The starting design is an 86-residue minibinder that lays its third and fourth helices against the target, an HTH araC/xylS-type domain-containing protein from Streptomyces. Every structure and binding outcome here is computed from a modelled interface, not measured.

Target sequence: MARPGGQSQFSARLTAKRADDSAVRRVMDAVTGDPAADHDLGSLARSAGLSTRHLGRLFRSRLGMTPGQYVEAVRTEAAQVLLEGSGHSIEEVARLAGFGSSETLRRVFQHRLGIAPTTYRARFRSTVTAPSPS

Starting design: MPEKSFEELLSMVKDPALRKFFLKVRKDIEEFFKKVAGVKEDREFEREVSEFIKELAKKQSLPAHPYLLDLSEEILKYWLEMKKRA

Co-folded model of the target and the binder:
Amino acid sequence: MARPGGQSQFSARLTAKRADDSAVRRVMDAVTGDPAADHDLGSLARSAGLSTRHLGRLFRSRLGMTPGQYVEAVRTEAAQVLLEGSGHSIEEVARLAGFGSSETLRRVFQHRLGIAPTTYRARFRSTVTAPSPS
Amino acid sequence: MPEKSFEELLSMVKDPALRKFFLKVRKDIEEFFKKVAGVKEDREFEREVSEFIKELAKKQSLPAHPYLLDLSEEILKYWLEMKKRA
């Protein structure tokens, strides 16, 4: 019968991974729960109970991205939701999603989605109304 | 058989929302199991899971990202269970 010597090393690594994953989940929850809050690296590390260096390593190893990249992705999604479902100006969308300015929102949208926020709104918020209702 | 491995993995998960996520990414999980069919060493398997999760993160919407960590954990638990049966 096999004995647990090698499996106890695996089990110990899995236990350690779970603890680290709990910290990553806390950051993800904090960011998704309030995308517009100040999510600098120090603040995120504090919410995780980790150093900034350790948080950065975990995000890269687990998700292949930095904490800052994660924040930007969440803010982009928040902006998409606002553009689809509200009449807020582009400037208001930028502030509500946490980009700070419409210039930043436009730059991020171009980089991540390849289109301007106004183009995104026109494409994905359009009503069921035909161009010339009869 | 990747489909059988998926069904066994899914049987370990009780939470309906997590089950729904696993079903959403079923084909990716089956492809993963096909890729790792010849892997025998714990460290190699762990590396393959890590790479799988990172690649999957590039494809998934942000609401699914917390479940990626759960998927990683369940695959590693499944590996431990399979090693016990060998």

The binder's helix 3 runs from the target's Phe10 and Arg13 to its Ser61, Leu63 and Gly64. Helix 4 supplies most of the interface, reaching from the target's Glu77, past Met28 and a basic stretch around Arg18, to Phe10 and Gln7. Each variant mutates the binder and is compared with the reference, the best design so far, which at first is the starting design.

## Variant 1: L69Y

What happens when L69Y puts an aromatic ring in helix 4?

Prediction: The variant is far less likely to bind, by the model. Leu69 nestles among the target's Asp21, Val24, Arg25, Met28 and Arg62. With tyrosine, no reliable bound arrangement emerges, so there are no new contacts to read. The ring is probably too bulky for this enclosed site. The reference keeps leucine.

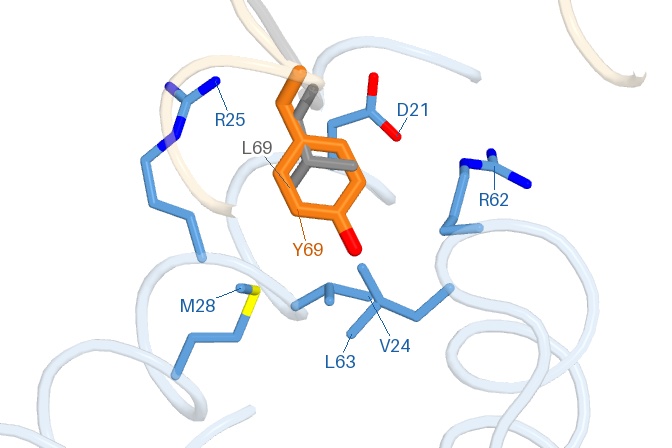
L69Y near the target's Asp21, Val24, Arg25, Met28, Arg62 and Leu63, with the old side chain gray, the new one orange and target residues blue. These views use one predicted model apiece and draw its polar contacts as dashes; only those that persist from model to model count as bonds in the text.

## Variant 2: D42Q

How does D42Q, which removes a negative charge from helix 3, affect binding?

Prediction: Binding is predicted to be greatly impaired. Gln42 rests against the target's Phe10, as Asp42 does, but the binder's Leu76 loses the target's Phe10 and Leu14, and its Trp79 loses Phe10 too. The longer, neutral side chain may change how the binder sits, loosening this hydrophobic cluster. Asp42 stays.

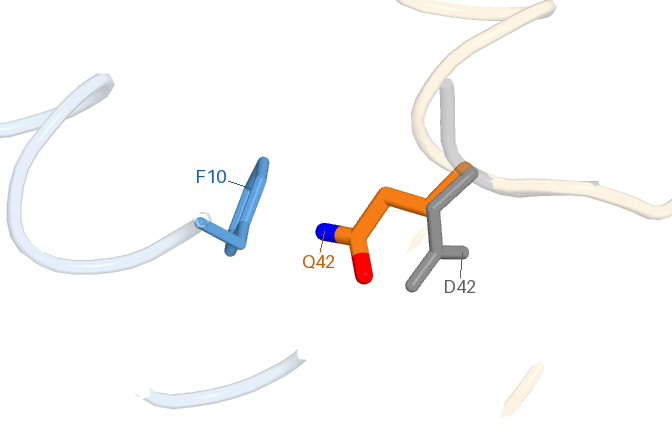
D42Q beside the target's Phe10, with the old binder laid onto the new pose.

## Variant 3: H65F

What does the model make of H65F, early in helix 4?

Prediction: Predicted affinity is higher. His65 only grazes the target's Met28 and Tyr70, whereas Phe65 settles against its Leu63, Met65 and Tyr70. These side chains form a largely nonpolar patch, which plausibly suits a phenyl ring better than a smaller, polar imidazole. The variant becomes the reference.

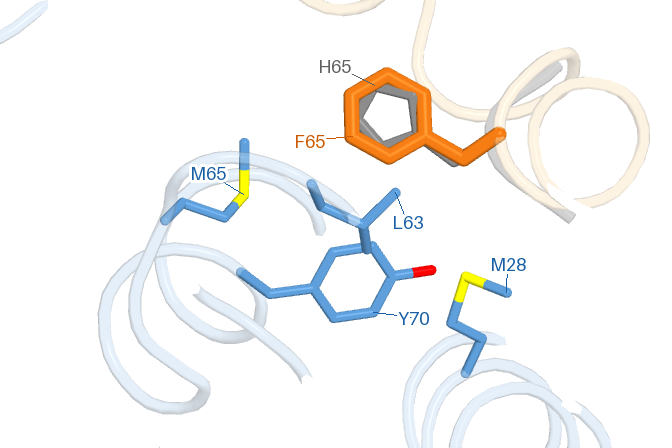
H65F among the target's Met28, Leu63, Met65 and Tyr70.

## Variant 4: L62P

What follows when L62P places a proline at the start of helix 4?

Prediction: The mutation is predicted to improve binding. Leu62 contacts the target's Tyr70, Ala73, Val74 and Glu77, while Pro62 keeps only Ala73 and Val74. The binder's Pro63 now meets the target's Glu77, and its Lys54 regains the target's Leu63, although its Glu73 comes close to the like-charged target Asp21.

Proline fits well in a helix's first turn, where no backbone NH is needed for helical hydrogen bonding. Its rigidity may help seat this end of the helix. The reference now carries H65F+L62P.

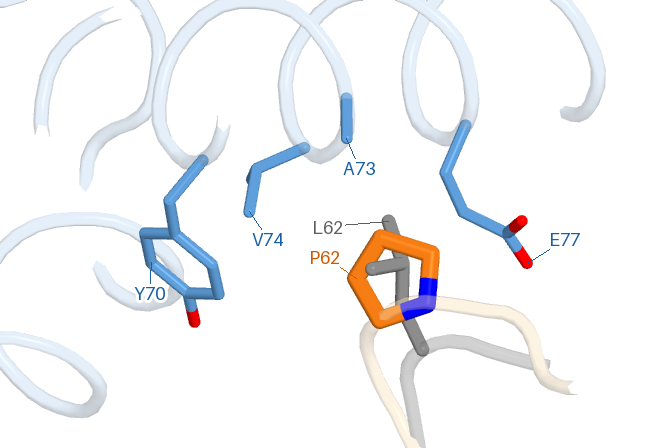
L62P by the target's Tyr70, Ala73, Val74 and Glu77.

## Variant 5: R43I

Does it matter if R43I takes a positive charge off helix 3?

Prediction: Predicted affinity is about the same. Arg43 lies against the target's Arg13, like charge beside like, and Ile43 keeps the contact without the repulsion. Elsewhere, the binder's Glu73 loses both a salt bridge to the target's Arg25 and its unfavorable approach to Asp21. Relieving these repulsions brings no net gain, and Arg43 stays.

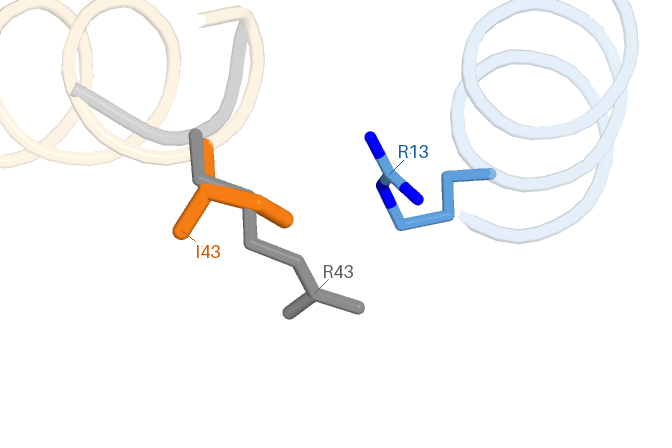
R43I next to the target's Arg13.

## Variant 6: I53M

What comes of I53M, a more flexible hydrophobic residue in helix 3?

Prediction: The variant is about as likely to bind, by the model. Isoleucine and methionine both merely brush the target's Arg62. The binder's Ala57 picks up the target's Leu63, and its Glu73 again moves away from the target's Asp21 and Arg25. Position 53 seems too peripheral for the swap to count, and the reference stands.

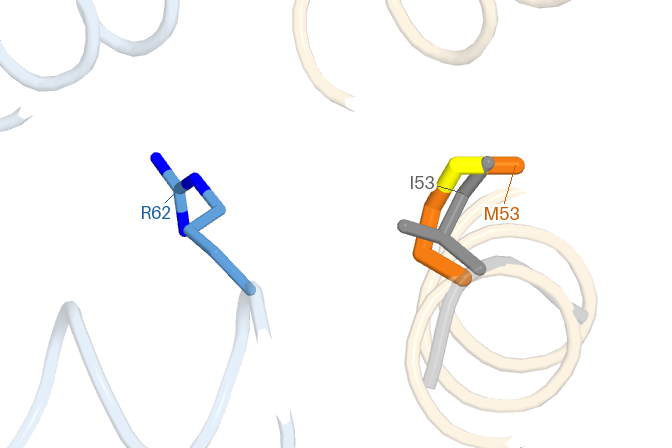
I53M near the target's Arg62.

## Variant 7: K54L

How does the binder fare when K54L trades charge for hydrophobicity in helix 3?

Prediction: Modelled binding is essentially unchanged. Lys54 lies on the target's Leu63 and Gly64, while Leu54 shifts to its Arg62 and Leu63. The binder's Ser50 loses its hydrogen bond to the backbone of the target's Ser61, and the binder's Glu73 lets go of Asp21 and Arg25. Leucine can apparently stand in for lysine's aliphatic stem, but it is not adopted.

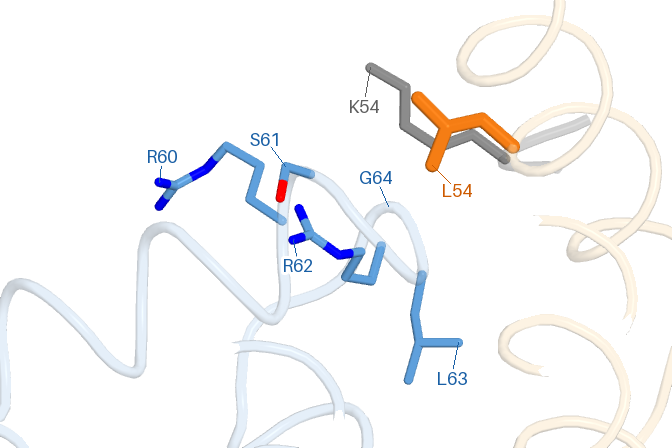
K54L along the target's stretch from Arg60 to Gly64.

## Variant 8: K54Y

And what about an aromatic residue at the same position, K54Y?

Prediction: Predicted affinity is much lower. Tyr54 keeps the target's Gly64 but loses Leu63. The binder's Ser50 hydrogen bond and its Glu73 salt bridge to Arg25 also go, but both vanish with leucine at no evident cost. The likelier cause is that a broad, rigid ring cannot lie against the target's Leu63 as the aliphatic chains do. Lys54 stays.

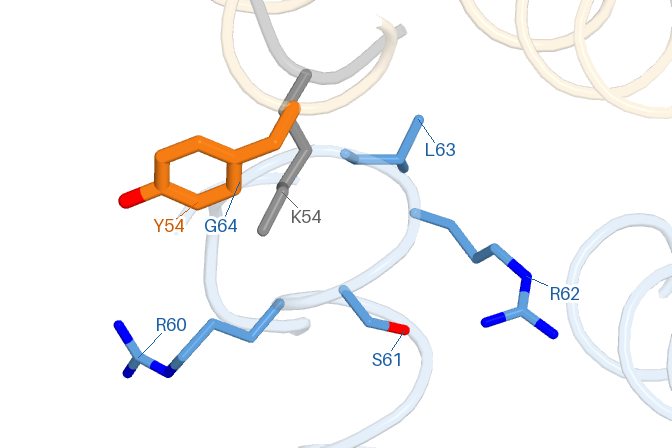
K54Y along the target's stretch from Arg60 to Gly64.

## Variant 9: K77R

What is the effect of K77R, one basic residue for another in helix 4?

Prediction: Binding is predicted to hold steady. In the reference, Lys77 only skims the target's Leu14. Arg77 sits near the target's Arg18, a pairing of like charges that seems to cost little, perhaps because water screens it at the edge of the interface. The reference is unchanged.

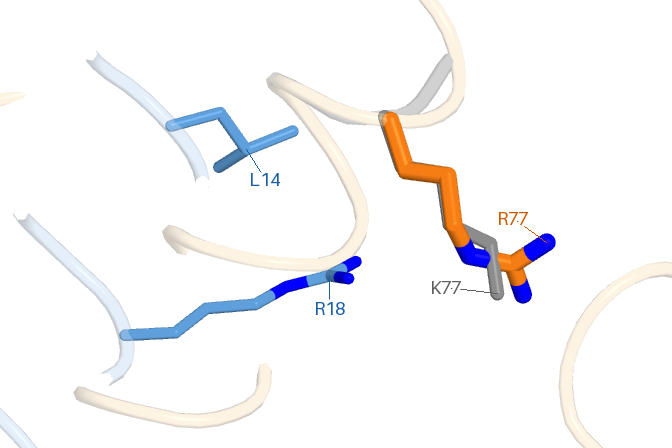
K77R near the target's Leu14 and Arg18.

## Variant 10: R85Y

Does R85Y, near the binder's C-terminus, make a difference?

Prediction: The model finds binding neither more nor less likely. Neither Arg85 nor Tyr85 makes a lasting contact with the target, so even this considerable change in chemistry has little to act on. Arginine remains.

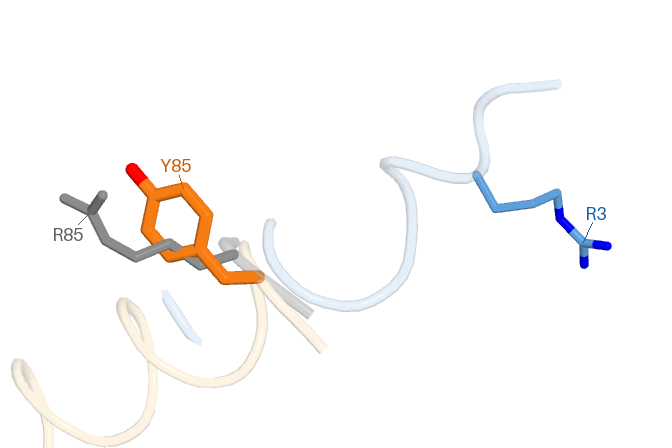
R85Y with the target's Arg3.

## Variant 11: K77D

What if K77D reverses the charge at the binder's position 77?

Prediction: Predicted affinity stays about level. Where Lys77 has just a glancing contact with the target's Leu14, Asp77 forms a salt bridge with its Arg18. Since arginine and aspartate fare alike here, charge at this position seems to matter little. An exposed salt bridge often barely repays the cost of displacing water. Lys77 is kept.

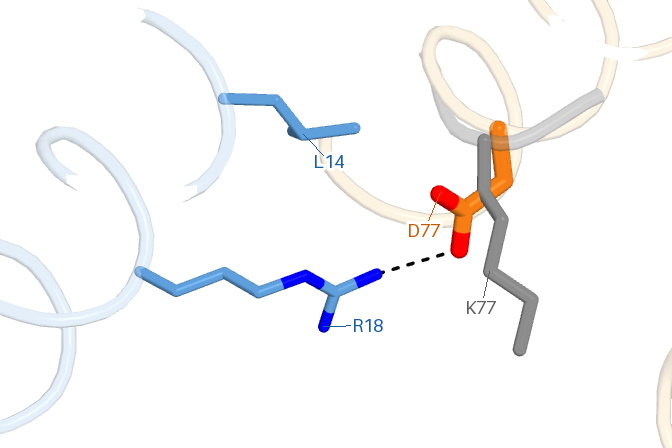
K77D near the target's Leu14 and Arg18.

## Variant 12: L76N

How does the interface respond to L76N, a polar residue in helix 4?

Prediction: Modelled binding hardly moves. Leu76 touches the target's Phe10, Leu14 and Lys17, and Asn76 retains Phe10 and Leu14. The binder's Glu73 again loses Asp21 and Arg25. Asparagine is close to leucine in shape, which may let it fill the space, though the contacts do not explain why its polarity is tolerated. Leucine stays.

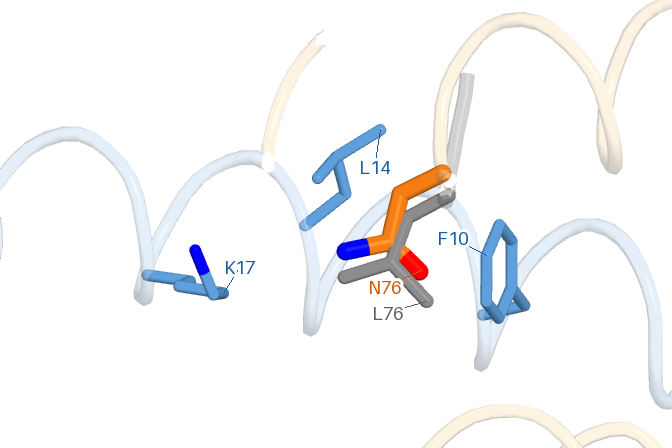
L76N against the target's Phe10, Leu14 and Lys17.

## Variant 13: F65Y

What does the added hydroxyl of F65Y do?

Prediction: The variant and the reference are similarly likely to bind, by the model. In the reference, Phe65 reaches the target's Met28 as well as Leu63, Met65 and Tyr70. Tyr65 holds all but Met28, while the binder's Glu73 parts from Asp21 and Arg25. The shared six-membered ring appears to do the work, and phenylalanine is retained.

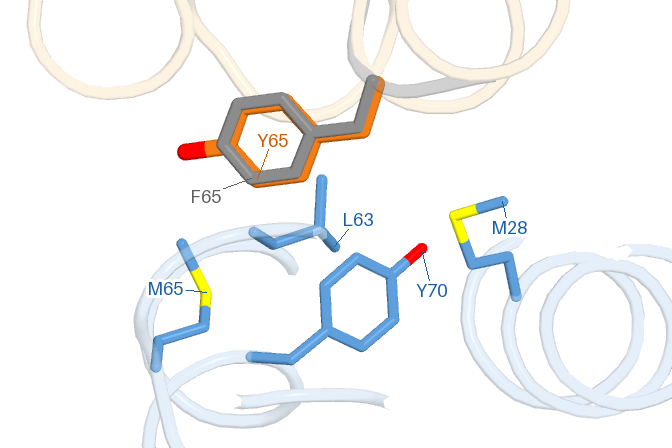
F65Y among the target's Met28, Leu63, Met65 and Tyr70.

## Variant 14: L80Y

How does L80Y, a larger side chain late in helix 4, compare?

Prediction: Predicted affinity is comparable. Leu80 touches the target's Phe10, and Tyr80 extends to its Gln7 and Ser11 as well. The binder's Glu73 once more leaves Asp21 and Arg25. There seems to be room for a ring here, but the extra contact is with polar residues and may be worth little. The mutation is not carried forward.

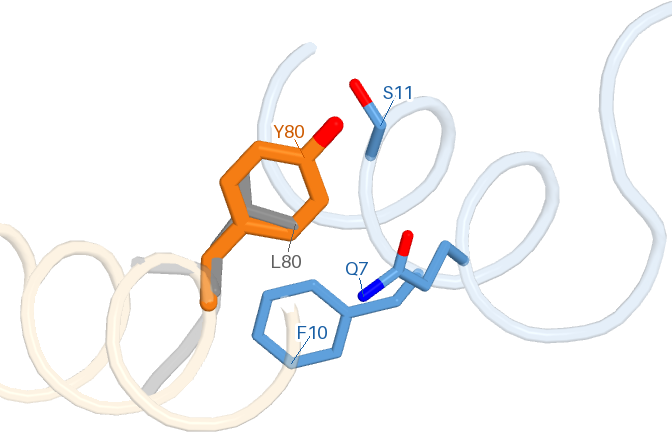
L80Y beside the target's Gln7, Phe10 and Ser11.

## Variant 15: I53V

What happens when I53V shortens a side chain in helix 3?

Prediction: No real change in binding is predicted. Val53, like Ile53, scarcely reaches the target's Arg62. The binder's Glu73 loses Asp21 and Arg25 here too, and the recurrence after unrelated mutations suggests that these contacts are marginal. Valine and methionine both pass at position 53, and isoleucine stays.

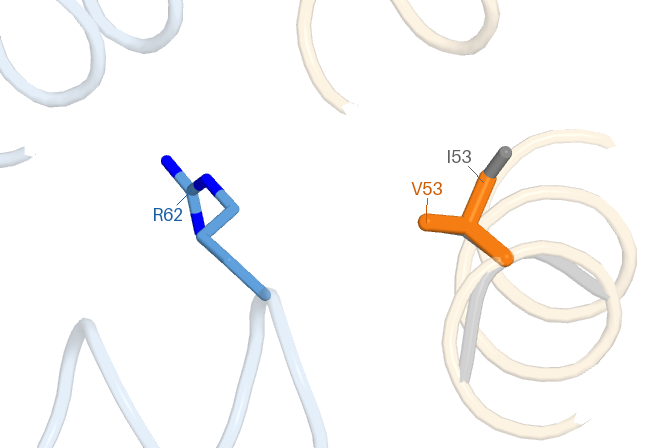
I53V near the target's Arg62.

## Variant 16: S61T

Does S61T, in the loop before helix 4, alter binding?

Prediction: Expected affinity is much the same. The binder's Ser61 and Thr61 each make only faint contact with the target's Glu77, and the binder's Glu73 again drifts from Asp21 and Arg25. Threonine preserves the hydroxyl, and its extra methyl group apparently finds nothing useful to touch. The reference keeps serine.

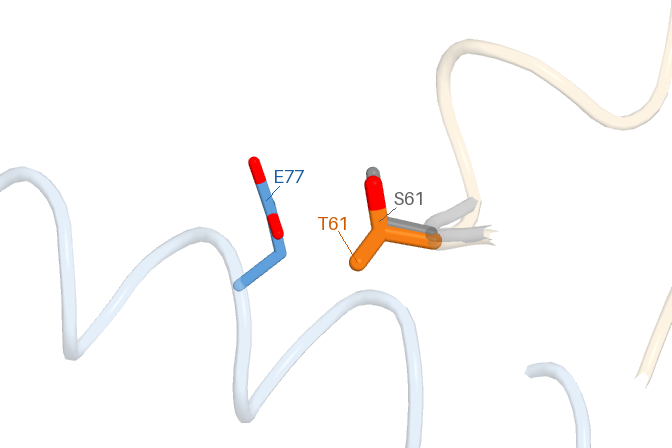
S61T near the target's Glu77.

## Variant 17: L69Y

How does L69Y fare now that the reference carries H65F+L62P?

Prediction: The mutation is predicted to impair binding severely. This time there is a bound arrangement to inspect. Tyr69 keeps leucine's contacts with the target's Asp21, Val24, Met28 and Arg62, but exchanges Arg25 for Leu63, and the binder's Phe65 loses that same Leu63. The ring seems to overfill the site and crowd its neighbor, consistent with the first variant. Leu69 remains.

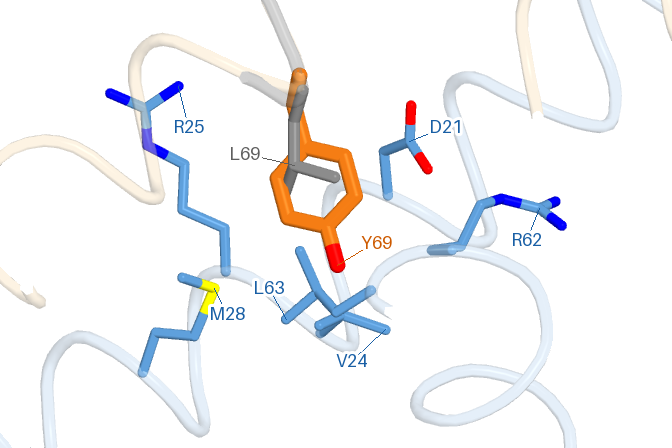
L69Y among the target's Asp21, Val24, Arg25, Met28, Arg62 and Leu63.

## Variant 18: L76M

What does L76M, a longer and unbranched side chain, bring to helix 4?

Prediction: By the model, the likelihood of binding is about equal. Met76 keeps the target's Phe10 and Leu14 and gives up Lys17, just as asparagine does, with the same changes at the binder's Glu73. The contact between position 76 and the target's Lys17 therefore looks dispensable. The reference is retained.

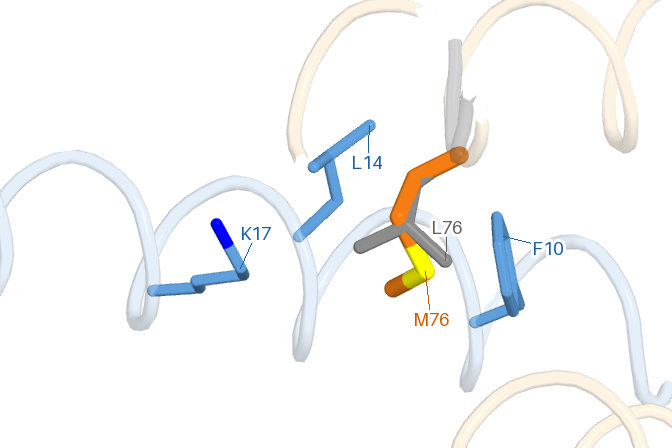
L76M against the target's Phe10, Leu14 and Lys17.

## Variant 19: K84M

What results when K84M removes a charge near the end of helix 4?

Prediction: Predicted binding is effectively unaltered. Lys84 and Met84 both just graze the target's Gln7, so the position probably lies too far out for either charge or hydrophobicity to matter. Lysine stays.

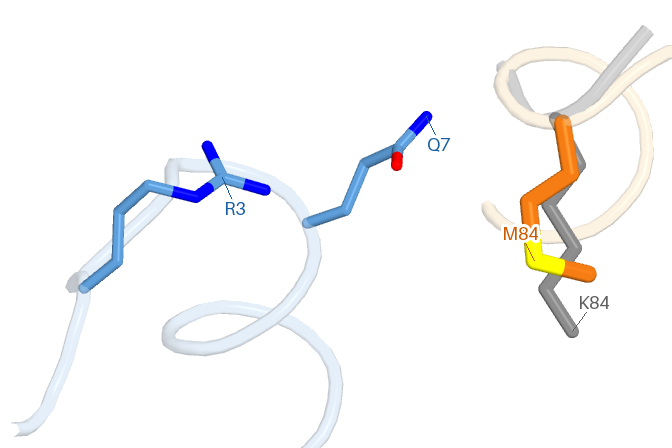
K84M near the target's Arg3 and Gln7.

## The overall best design

The best design carries H65F+L62P, and its predicted binding is far better than that of the starting design, with a confidently modelled interface.

Final sequence: MPEKSFEELLSMVKDPALRKFFLKVRKDIEEFFKKVAGVKEDREFEREVSEFIKELAKKQSPPAFPYLLDLSEEILKYWLEMKKRA

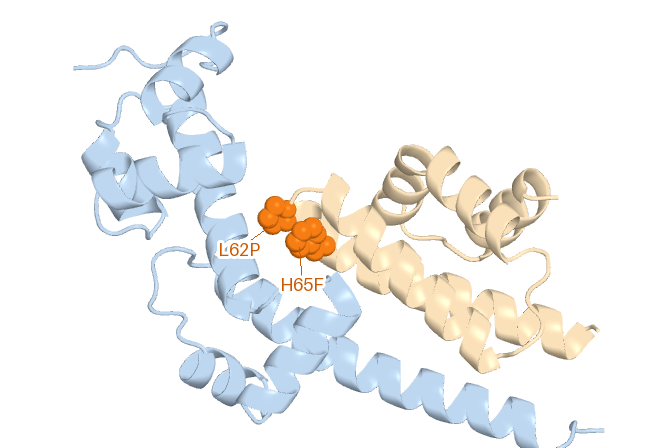
The whole final complex, with the target pale blue, the binder pale orange and the side chains that differ from the start as orange spheres.

## What this target wants from a binder

The predictions favor a close nonpolar fit at the start of helix 4. That means proline at binder position 62, against the target's Ala73 and Val74, and phenylalanine or tyrosine at 65, on the patch formed by the target's Leu63, Met65 and Tyr70. Binder position 69 favors leucine, seated by the target's Val24 and Met28, and position 54 an aliphatic chain, lysine or leucine, that reaches the target's Leu63.

At the other end, the binder's Asp42, Leu76, Trp79 and Leu80 gather around the target's Phe10. Aspartate is favored at 42, while 76 also accepts methionine or asparagine and 80 accepts tyrosine. The binder's Glu46, Asp70 and Glu73 pair with the target's Arg13, Arg25 and Arg18, though none is mutated, so their worth is untested. Charge changes at binder positions 43, 77, 84 and 85 bring no predicted gain. The residues to avoid, by the model, are tyrosine at 69 or 54 and glutamine at 42.